A helical minibinder against a protein acetyllysine N-acetyltransferase

The binder covers a surface of helices and loops on a protein acetyllysine N-acetyltransferase from the PVC group of bacteria. Aromatic and aliphatic side chains make up much of this surface, with polar and charged groups among them. All structures and outcomes described here come from prediction, and none has been measured.

Target sequence: MKTSPQDLTARLARAQRPVFLTGAGVSTESGIPDFRSPDGLYANGGGEWLFDIHAFRQDPSAFYRAARRLFDTLRQARPNPGHAAIAALSRRHGKAVSVVTQNIDVLHQQAGSPVVLPVHGTLETCTCQVCGAQMAGDGVWERVHAGEIPPRHECGGVLKPDIVFFGEALPVRVFAAAEDAIRAADLVVVAGTSLVVYPAAGLPGRRCHDCGLVIINRTPTDLDPEADLLFRDSTATVLAAAVEGLG

Starting binder, 71 residues: SEEEDKKEYRANLDMLQKLYAKYMGEFMKEVKKIRKRGGKDAEDQVDEFVKQYAAPASTMLTLIVALLKKL

The two are predicted to dock like this:
């Protein structure tokens, strides 16, 4: 490691509009396992239908029966010191922070970050597939656990979690807001992502040339040569230490 | 029971890891194929193709991390 959290503290102290680009590694001490197949051989384990919009439309009850216990693992998760540190920049230090996240959980929101842009979808809400009414996700999942399968809006339409299924459009308004935040940023902090899942992975390249770049990730990214600061440590540890340095 | 829950978590983790690897492998293979053809539209074609894999891959990664924390 060539840098200290105090180097990040100094950058955060100067920044007015930091953007945090976060991936699943923000939620783990160990980083994200590398699942790339070196020889192109892939085991067919099934489960493709679980993330397919056409399968959901044909049999939403099957989705909810299979998914309710799986998604409970996300719904039971709680914010860690990294989520809390990012939120503190807005709440305690007056920074105009935007969090652009690949994650579908609600941990940044639960930690109190006021601007969270889930560019790949979110469990925070569900949407009625007939009338478009949007509802809080936790309430819908509680109804599923109580036996309402599929959960329905009062208009009769099936409720779908606002995660993005294969075959669905990305949330274009959220992504546009993320691009705007990146272009306005004076610091971009990449945390817990190897920058391989697009379109979020392309966002750091859209920063202004005067914007600083910090990368916090256990494994290398293709953008490492452009980083002003590079950390291989736990994202929670680096972020908590750096923000604590602001006082 | 706790043992039954962990057996289910391991099965889901195995399914998600295999599915993520399949999607990312198909992504890398197709990107190579599009770029090998060249042409002035290659990067636009890559961009359109990438949209098919980004969000489900993020959903899978988010779930994988949550399952690993349970085990």
């Amino acid at each position: 490691m060539k840098t200290s959290p105090q180097d990040l503290t100094a950058r955060l102290a100067r920044a007015q509009r930091p953007v945090f680009l976060t991936g699943a590694g923000v939620s783990t001490e160990s980083g994200i396992p590398d699942f790339r197949s070196p020889d192109g051989l892939y085991a067919n384990g099934g489960g493709e239908w679980l993330f397919d919009i056409h399968a959901f439309r044909q049999d939403p009850s099957a989705f909810y029966r299979a998914a309710r216990r799986l998604f409970d693992t996300l719904r039971q998760a709680r914010p860690n010191p990294g989520h809390a540190a990012i939120a503190a920049l807005s709440r305690r230090h007056g920074k105009a922070v935007s969090v652009v996240t690949q994650n579908i959980d609600v941990l940044h929101q639960q930690a109190g970050s006021p601007v969270v842009l889930p560019v790949h979808g979110t469990l925070e809400t569900c949407t009625c597939q007939v009338c478009g009414a949007q509802m809080a996700g936790d309430g819908v999942w509680e109804r599923v656990h109580a036996g309402e399968i599929p959960p329905r809006h009062e208009c009769g339409g099936v409720l779908k979690p606002d995660i993005v299924f294969f075959g669905e459009a990305l949330p274009v308004r959220v992504f546009a807001a993320a691009e705007d935040a990146i272009r306005a940023a004076d610091l971009v902090v990449v945390a817990g992502t190897s920058l391989v899942v697009y379109p979020a992975a392309g966002l750091p390249g859209r920063r202004c040339h005067d914007c600083g770049l910090v990368i916090i990730n256990r494994t290398p990214t293709d953008l490492d040569p452009e980083a002003d600061l590079l950390f291989r440590d736990s994202t929670a540890t680096v972020l908590a230490a750096a923000v604590e340095g602001l006082g | 029971s706790e043992e039954e829950d962990k057996k289910e978590y391991r099965a889901n983790l195995d399914m998600l890891q295999k599915l993520y690897a399949k999607y990312m492998g198909e992504f890398m293979k197709e990107v190579k194929k599009i770029r090998k053809r060249g042409g002035k539209d290659a990067e636009d074609q890559v961009d359109e193709f990438v949209k098919q894999y980004a969000a489900p891959a993020s959903t899978m990664l988010t779930l994988i991390v949550a399952l690993l924390k349970k085990l």

Two binder helices form the interface. The first pairs E8 and K22 with target R69 and E48, while the second sets L63 among target F51, L70, F71 and L74. Each mutant is made from and compared with the reference, the best design up to that point.

1. L61V is predicted to be deleterious. In the second helix, leucine rests against target F35, whereas valine only grazes target A24 and I32. The shorter side chain may fill this space less well, and binder T62 also loses its hydrogen bond to the backbone of target I104. The starting design remains the reference.

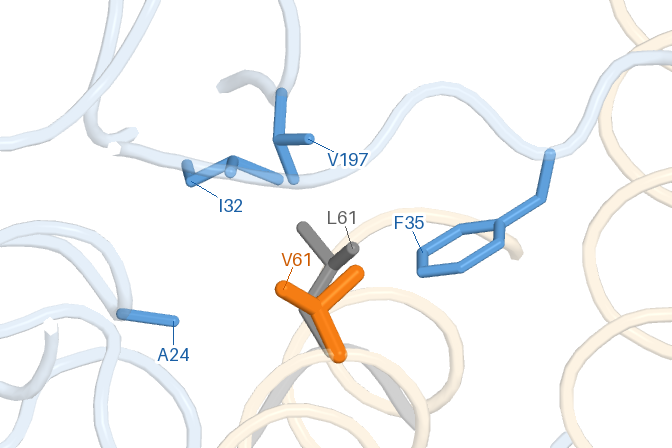
L61V near target A24, I32 and F35, with the old side chain gray, the new one orange and target residues blue. These views use one predicted model apiece and draw its polar contacts as dashes; the discussion ignores those that don't recur across predictions.

2. V50S with L61I scores above the reference. Serine keeps the second helix's contact with target Y198 and adds P199, while isoleucine lightly meets target A24 and F35. Binder R35 gains a hydrogen bond to target Y198, and binder D47 a salt bridge to target R206. These polar links may supply the advantage, though neither mutation can be credited alone. Both are carried forward.

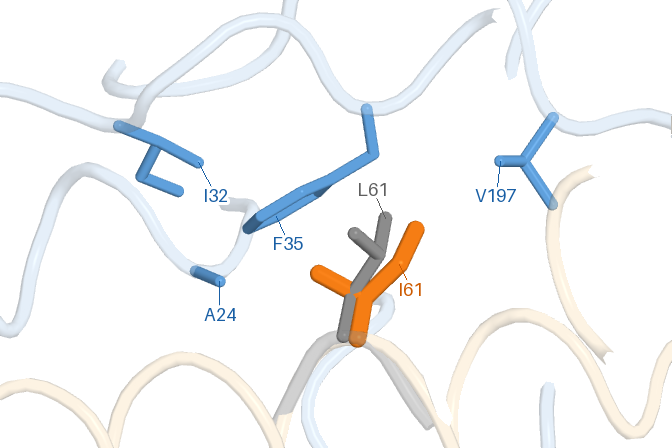
L61I beside target A24, I32, F35 and V197.

3. F27N is favored by the calculation. The first helix gives up a ring that lies against target Y198, and the asparagine merely brushes target V196. The benefit may be indirect, since binder D47, Q52 and V65 gain contacts with target P199, F166 and S27, respectively. N27 joins the reference.

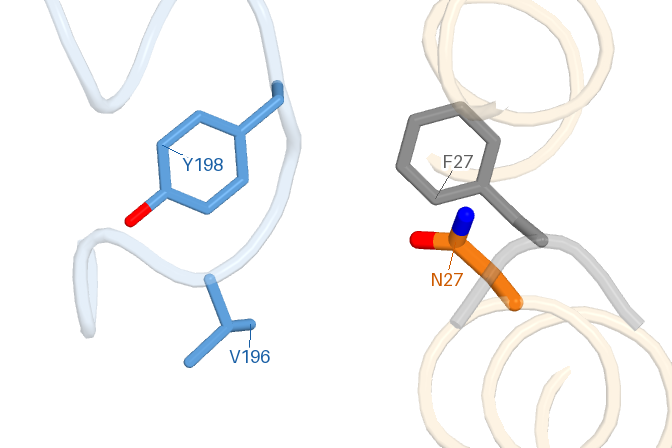
F27N with target V196 and Y198.

4. N12L with L67W is predicted to be severely damaging. In the reference, N12 on the first helix and L67 on the second both meet target L70, and L67 also reaches target T73. The mutant cannot be placed reliably on the target, so its contacts are unknown. Crowding by tryptophan is plausible, but losing the polar asparagine could also matter. Neither mutation is kept.

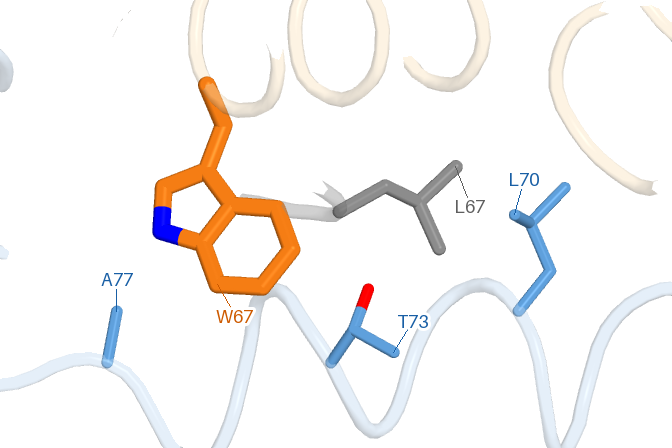
L67W, superimposed on the reference pose, near target L70, T73 and A77.

5. With N27E, predicted binding is weaker. Glutamate loses the asparagine's marginal contact with target V196 and finds no lasting partner. The salt bridge from binder K22 to target E48 and the hydrogen bond from binder R35 to target Y198 also disappear, suggesting that the added charge disturbs how the first helix sits. N27 stays.

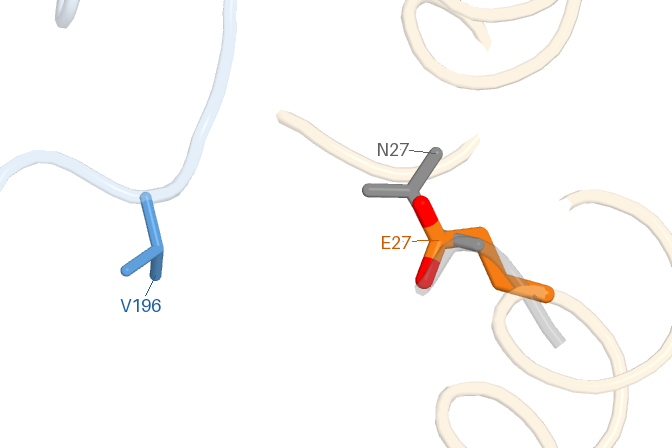
N27E beside target V196.

6. A55G is predicted to be advantageous. Alanine in the second helix sits against target H120 and V164, whereas glycine only skims these residues and L170. The neighboring binder P56 gains a contact with target F165. Glycine usually costs helix stability, but removing the methyl group may let this segment settle against the target loop. The mutant becomes the reference.

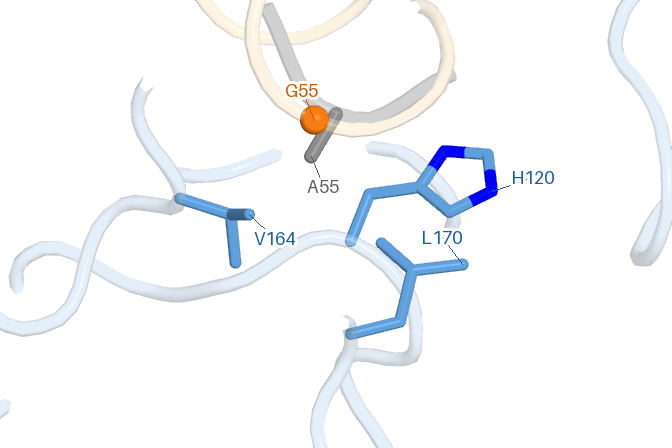
A55G among target H120, V164 and L170.

7. I61S with T62N is predicted to be neutral. Isoleucine contacts target A24, I32 and P33, of which serine keeps only a trace of A24. Asparagine, like threonine, meets target L74 and I104, and it adds hydrogen bonds to target N103 and the backbone of I104 and D105. The new bonds may offset the lost nonpolar contact, although the two effects are not separated. The reference is unchanged.

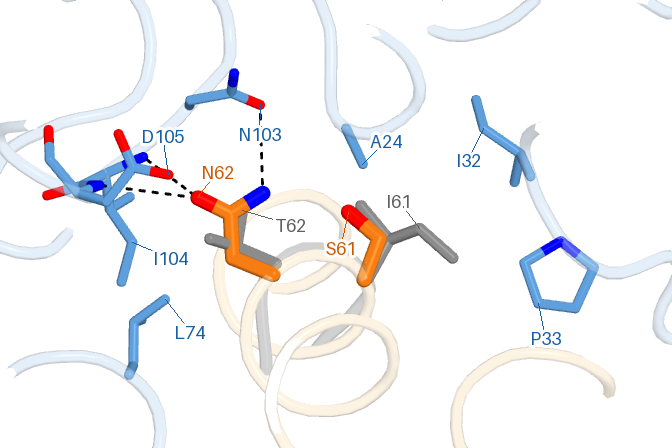
I61S and T62N with target A24, I32, P33, N103, I104 and D105.

8. G25Y scores level with the reference. Glycine in the first helix scarcely reaches target F35, while tyrosine lies against target Y42. The added aromatic contact brings no evident advantage, and glycine is retained.

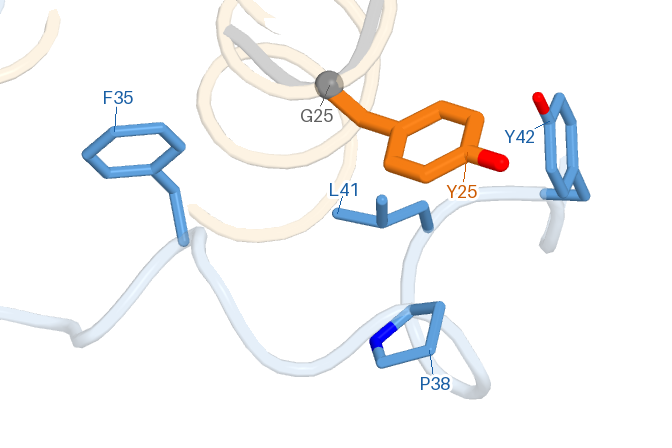
G25Y near target F35, P38, L41 and Y42.

9. E8I with I61L is predicted to be tolerated. Isoleucine at position 8 forfeits the salt bridge to target R69. Leucine at 61 keeps target A24 and I32 but loses P33, and binder T62 regains its hydrogen bond to the backbone of target I104. The changes may be individually small or may cancel. Neither is adopted.

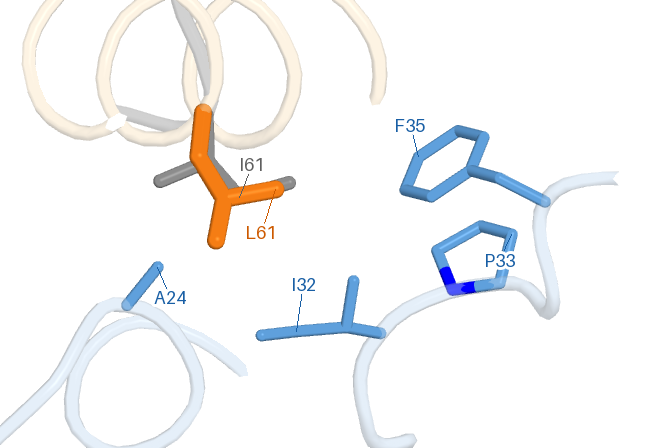
I61L with target A24, I32, P33 and F35.

10. Y23H with K70L leaves predicted binding about the same. Histidine takes over the tyrosine's contact with target F166, as another flat ring might be expected to do. Near the end of the second helix, leucine trades the lysine's hydrogen bond to target Q76 for contact with target T73. The reference stands.

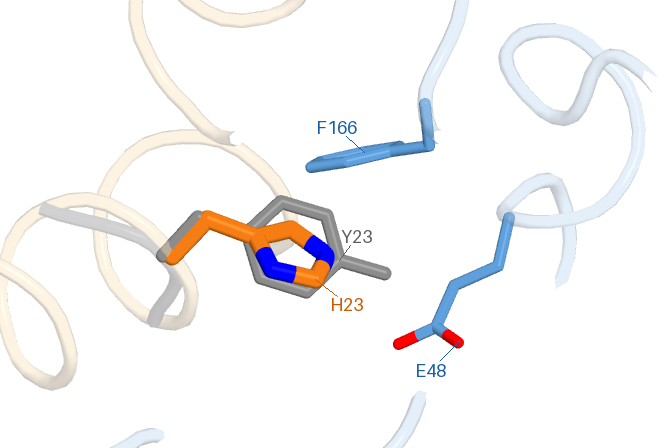
Y23H beside target E48 and F166.

11. For L67M, the calculation shows no clear preference. Methionine meets target T73 more loosely than leucine does, and binder Y9 loses the same partner, while binder Y23 gains contact with target E48. A close fit to T73 here thus appears dispensable. Leucine is kept.

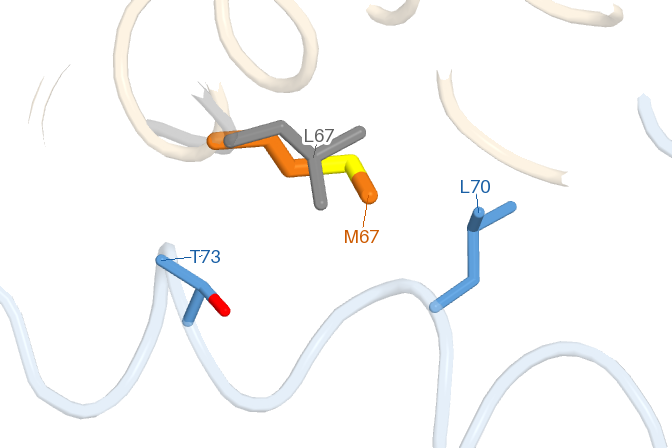
L67M near target L70 and T73.

12. K18N is predicted to be neutral. This first-helix lysine has no consistent target partner, and asparagine makes only glancing contact with target L41 and A43. The position probably lies too far toward the rim to matter much, and the mutation is not carried forward.

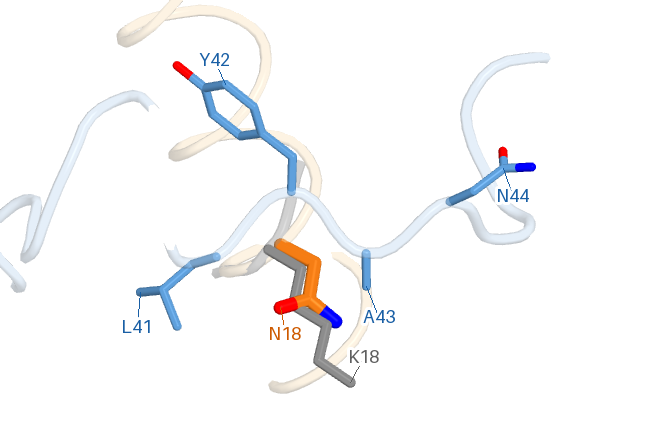
K18N with target L41, Y42, A43 and N44.

13. Y23F with M28Q scores on a par with the reference. Phenylalanine preserves the contact with target F166, suggesting that the tyrosine hydroxyl is unnecessary. Farther along the first helix, glutamine gives up the methionine's contact with target F35 and just brushes V196, with no apparent net cost to the pair. Neither mutation is retained.

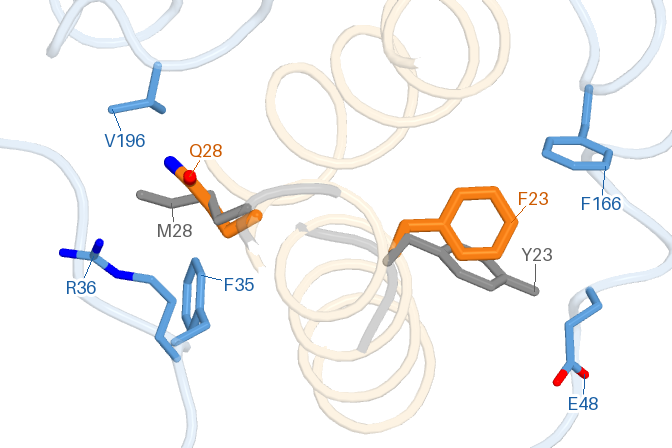
Y23F and M28Q near target F35, E48, F166 and V196.

14. S58A with L63E is strongly disfavored by the calculation. In the reference, S58 hydrogen-bonds to target H120 and the backbone of Q102, while L63 nestles among target F51, L70, F71 and L74. No dependable arrangement of the mutant complex emerges. Alanine lacks the bonding hydroxyl, and glutamate would bring charge into a hydrophobic pocket, so either or both could be responsible. Both are discarded.

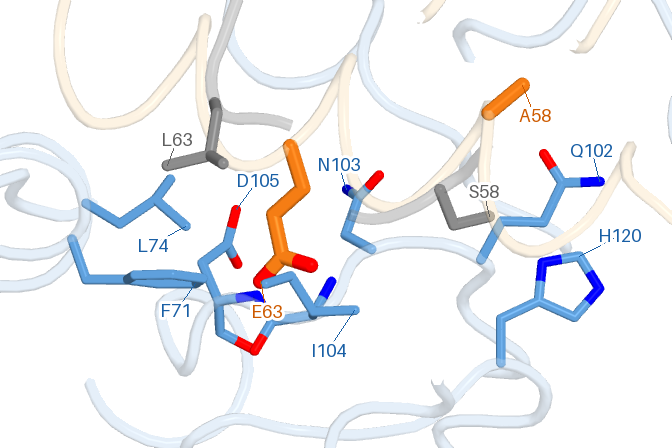
S58A and L63E, superimposed on the reference pose, with target F71, L74, Q102 and H120.

15. E8D is predicted to be tolerated. The shorter aspartate keeps the salt bridge to target R69 but no longer lies along that side chain, a contact that seems to contribute little. Glutamate remains.

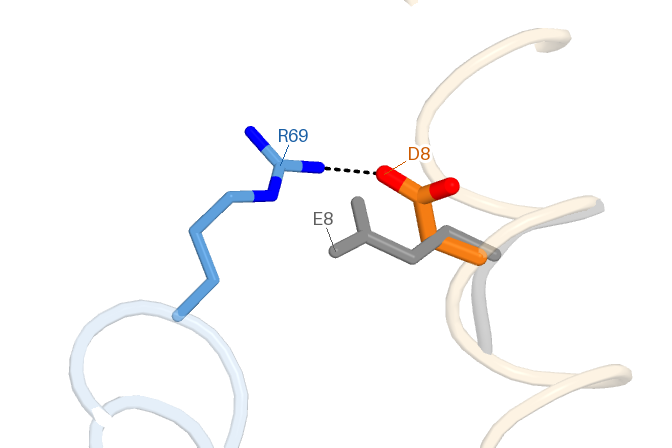
E8D beside target R69.

The best design overall is mutant 6, which carries F27N, V50S, A55G and L61I. Its predicted binding is far stronger than that of the starting design.

Final sequence: SEEEDKKEYRANLDMLQKLYAKYMGENMKEVKKIRKRGGKDAEDQVDEFSKQYAGPASTMITLIVALLKKL

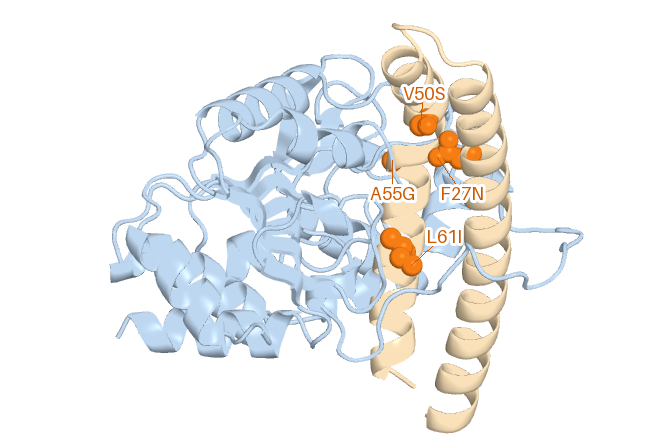
The final complex, with the target pale blue, the binder pale orange and side chains that differ from the start as orange spheres.

The predictions favor a second helix that matches both the nonpolar and the polar parts of this target. Binder L63 occupies the pocket of target F51, L70, F71 and L74, and the hydroxyl of binder S58 bonds to target Q102 and H120. Glycine is preferred to alanine at 55. Isoleucine or leucine suits 61, where valine is disfavored and serine is tolerated in the company of T62N. Binder S50, favored together with I61, lies at target Y198, in the region where binder R35 and D47 make polar links.

On the first helix, the predictions prefer asparagine at 27 to phenylalanine or glutamate. Each ring tried at 23 maintains contact with target F166, and binder positions 8, 18, 25 and 28 accept the changes tried. The combinations most clearly to avoid are N12L with L67W, which adds bulk around target L70, and S58A with L63E, which removes hydrogen bonds while directing a charge at the hydrophobic pocket.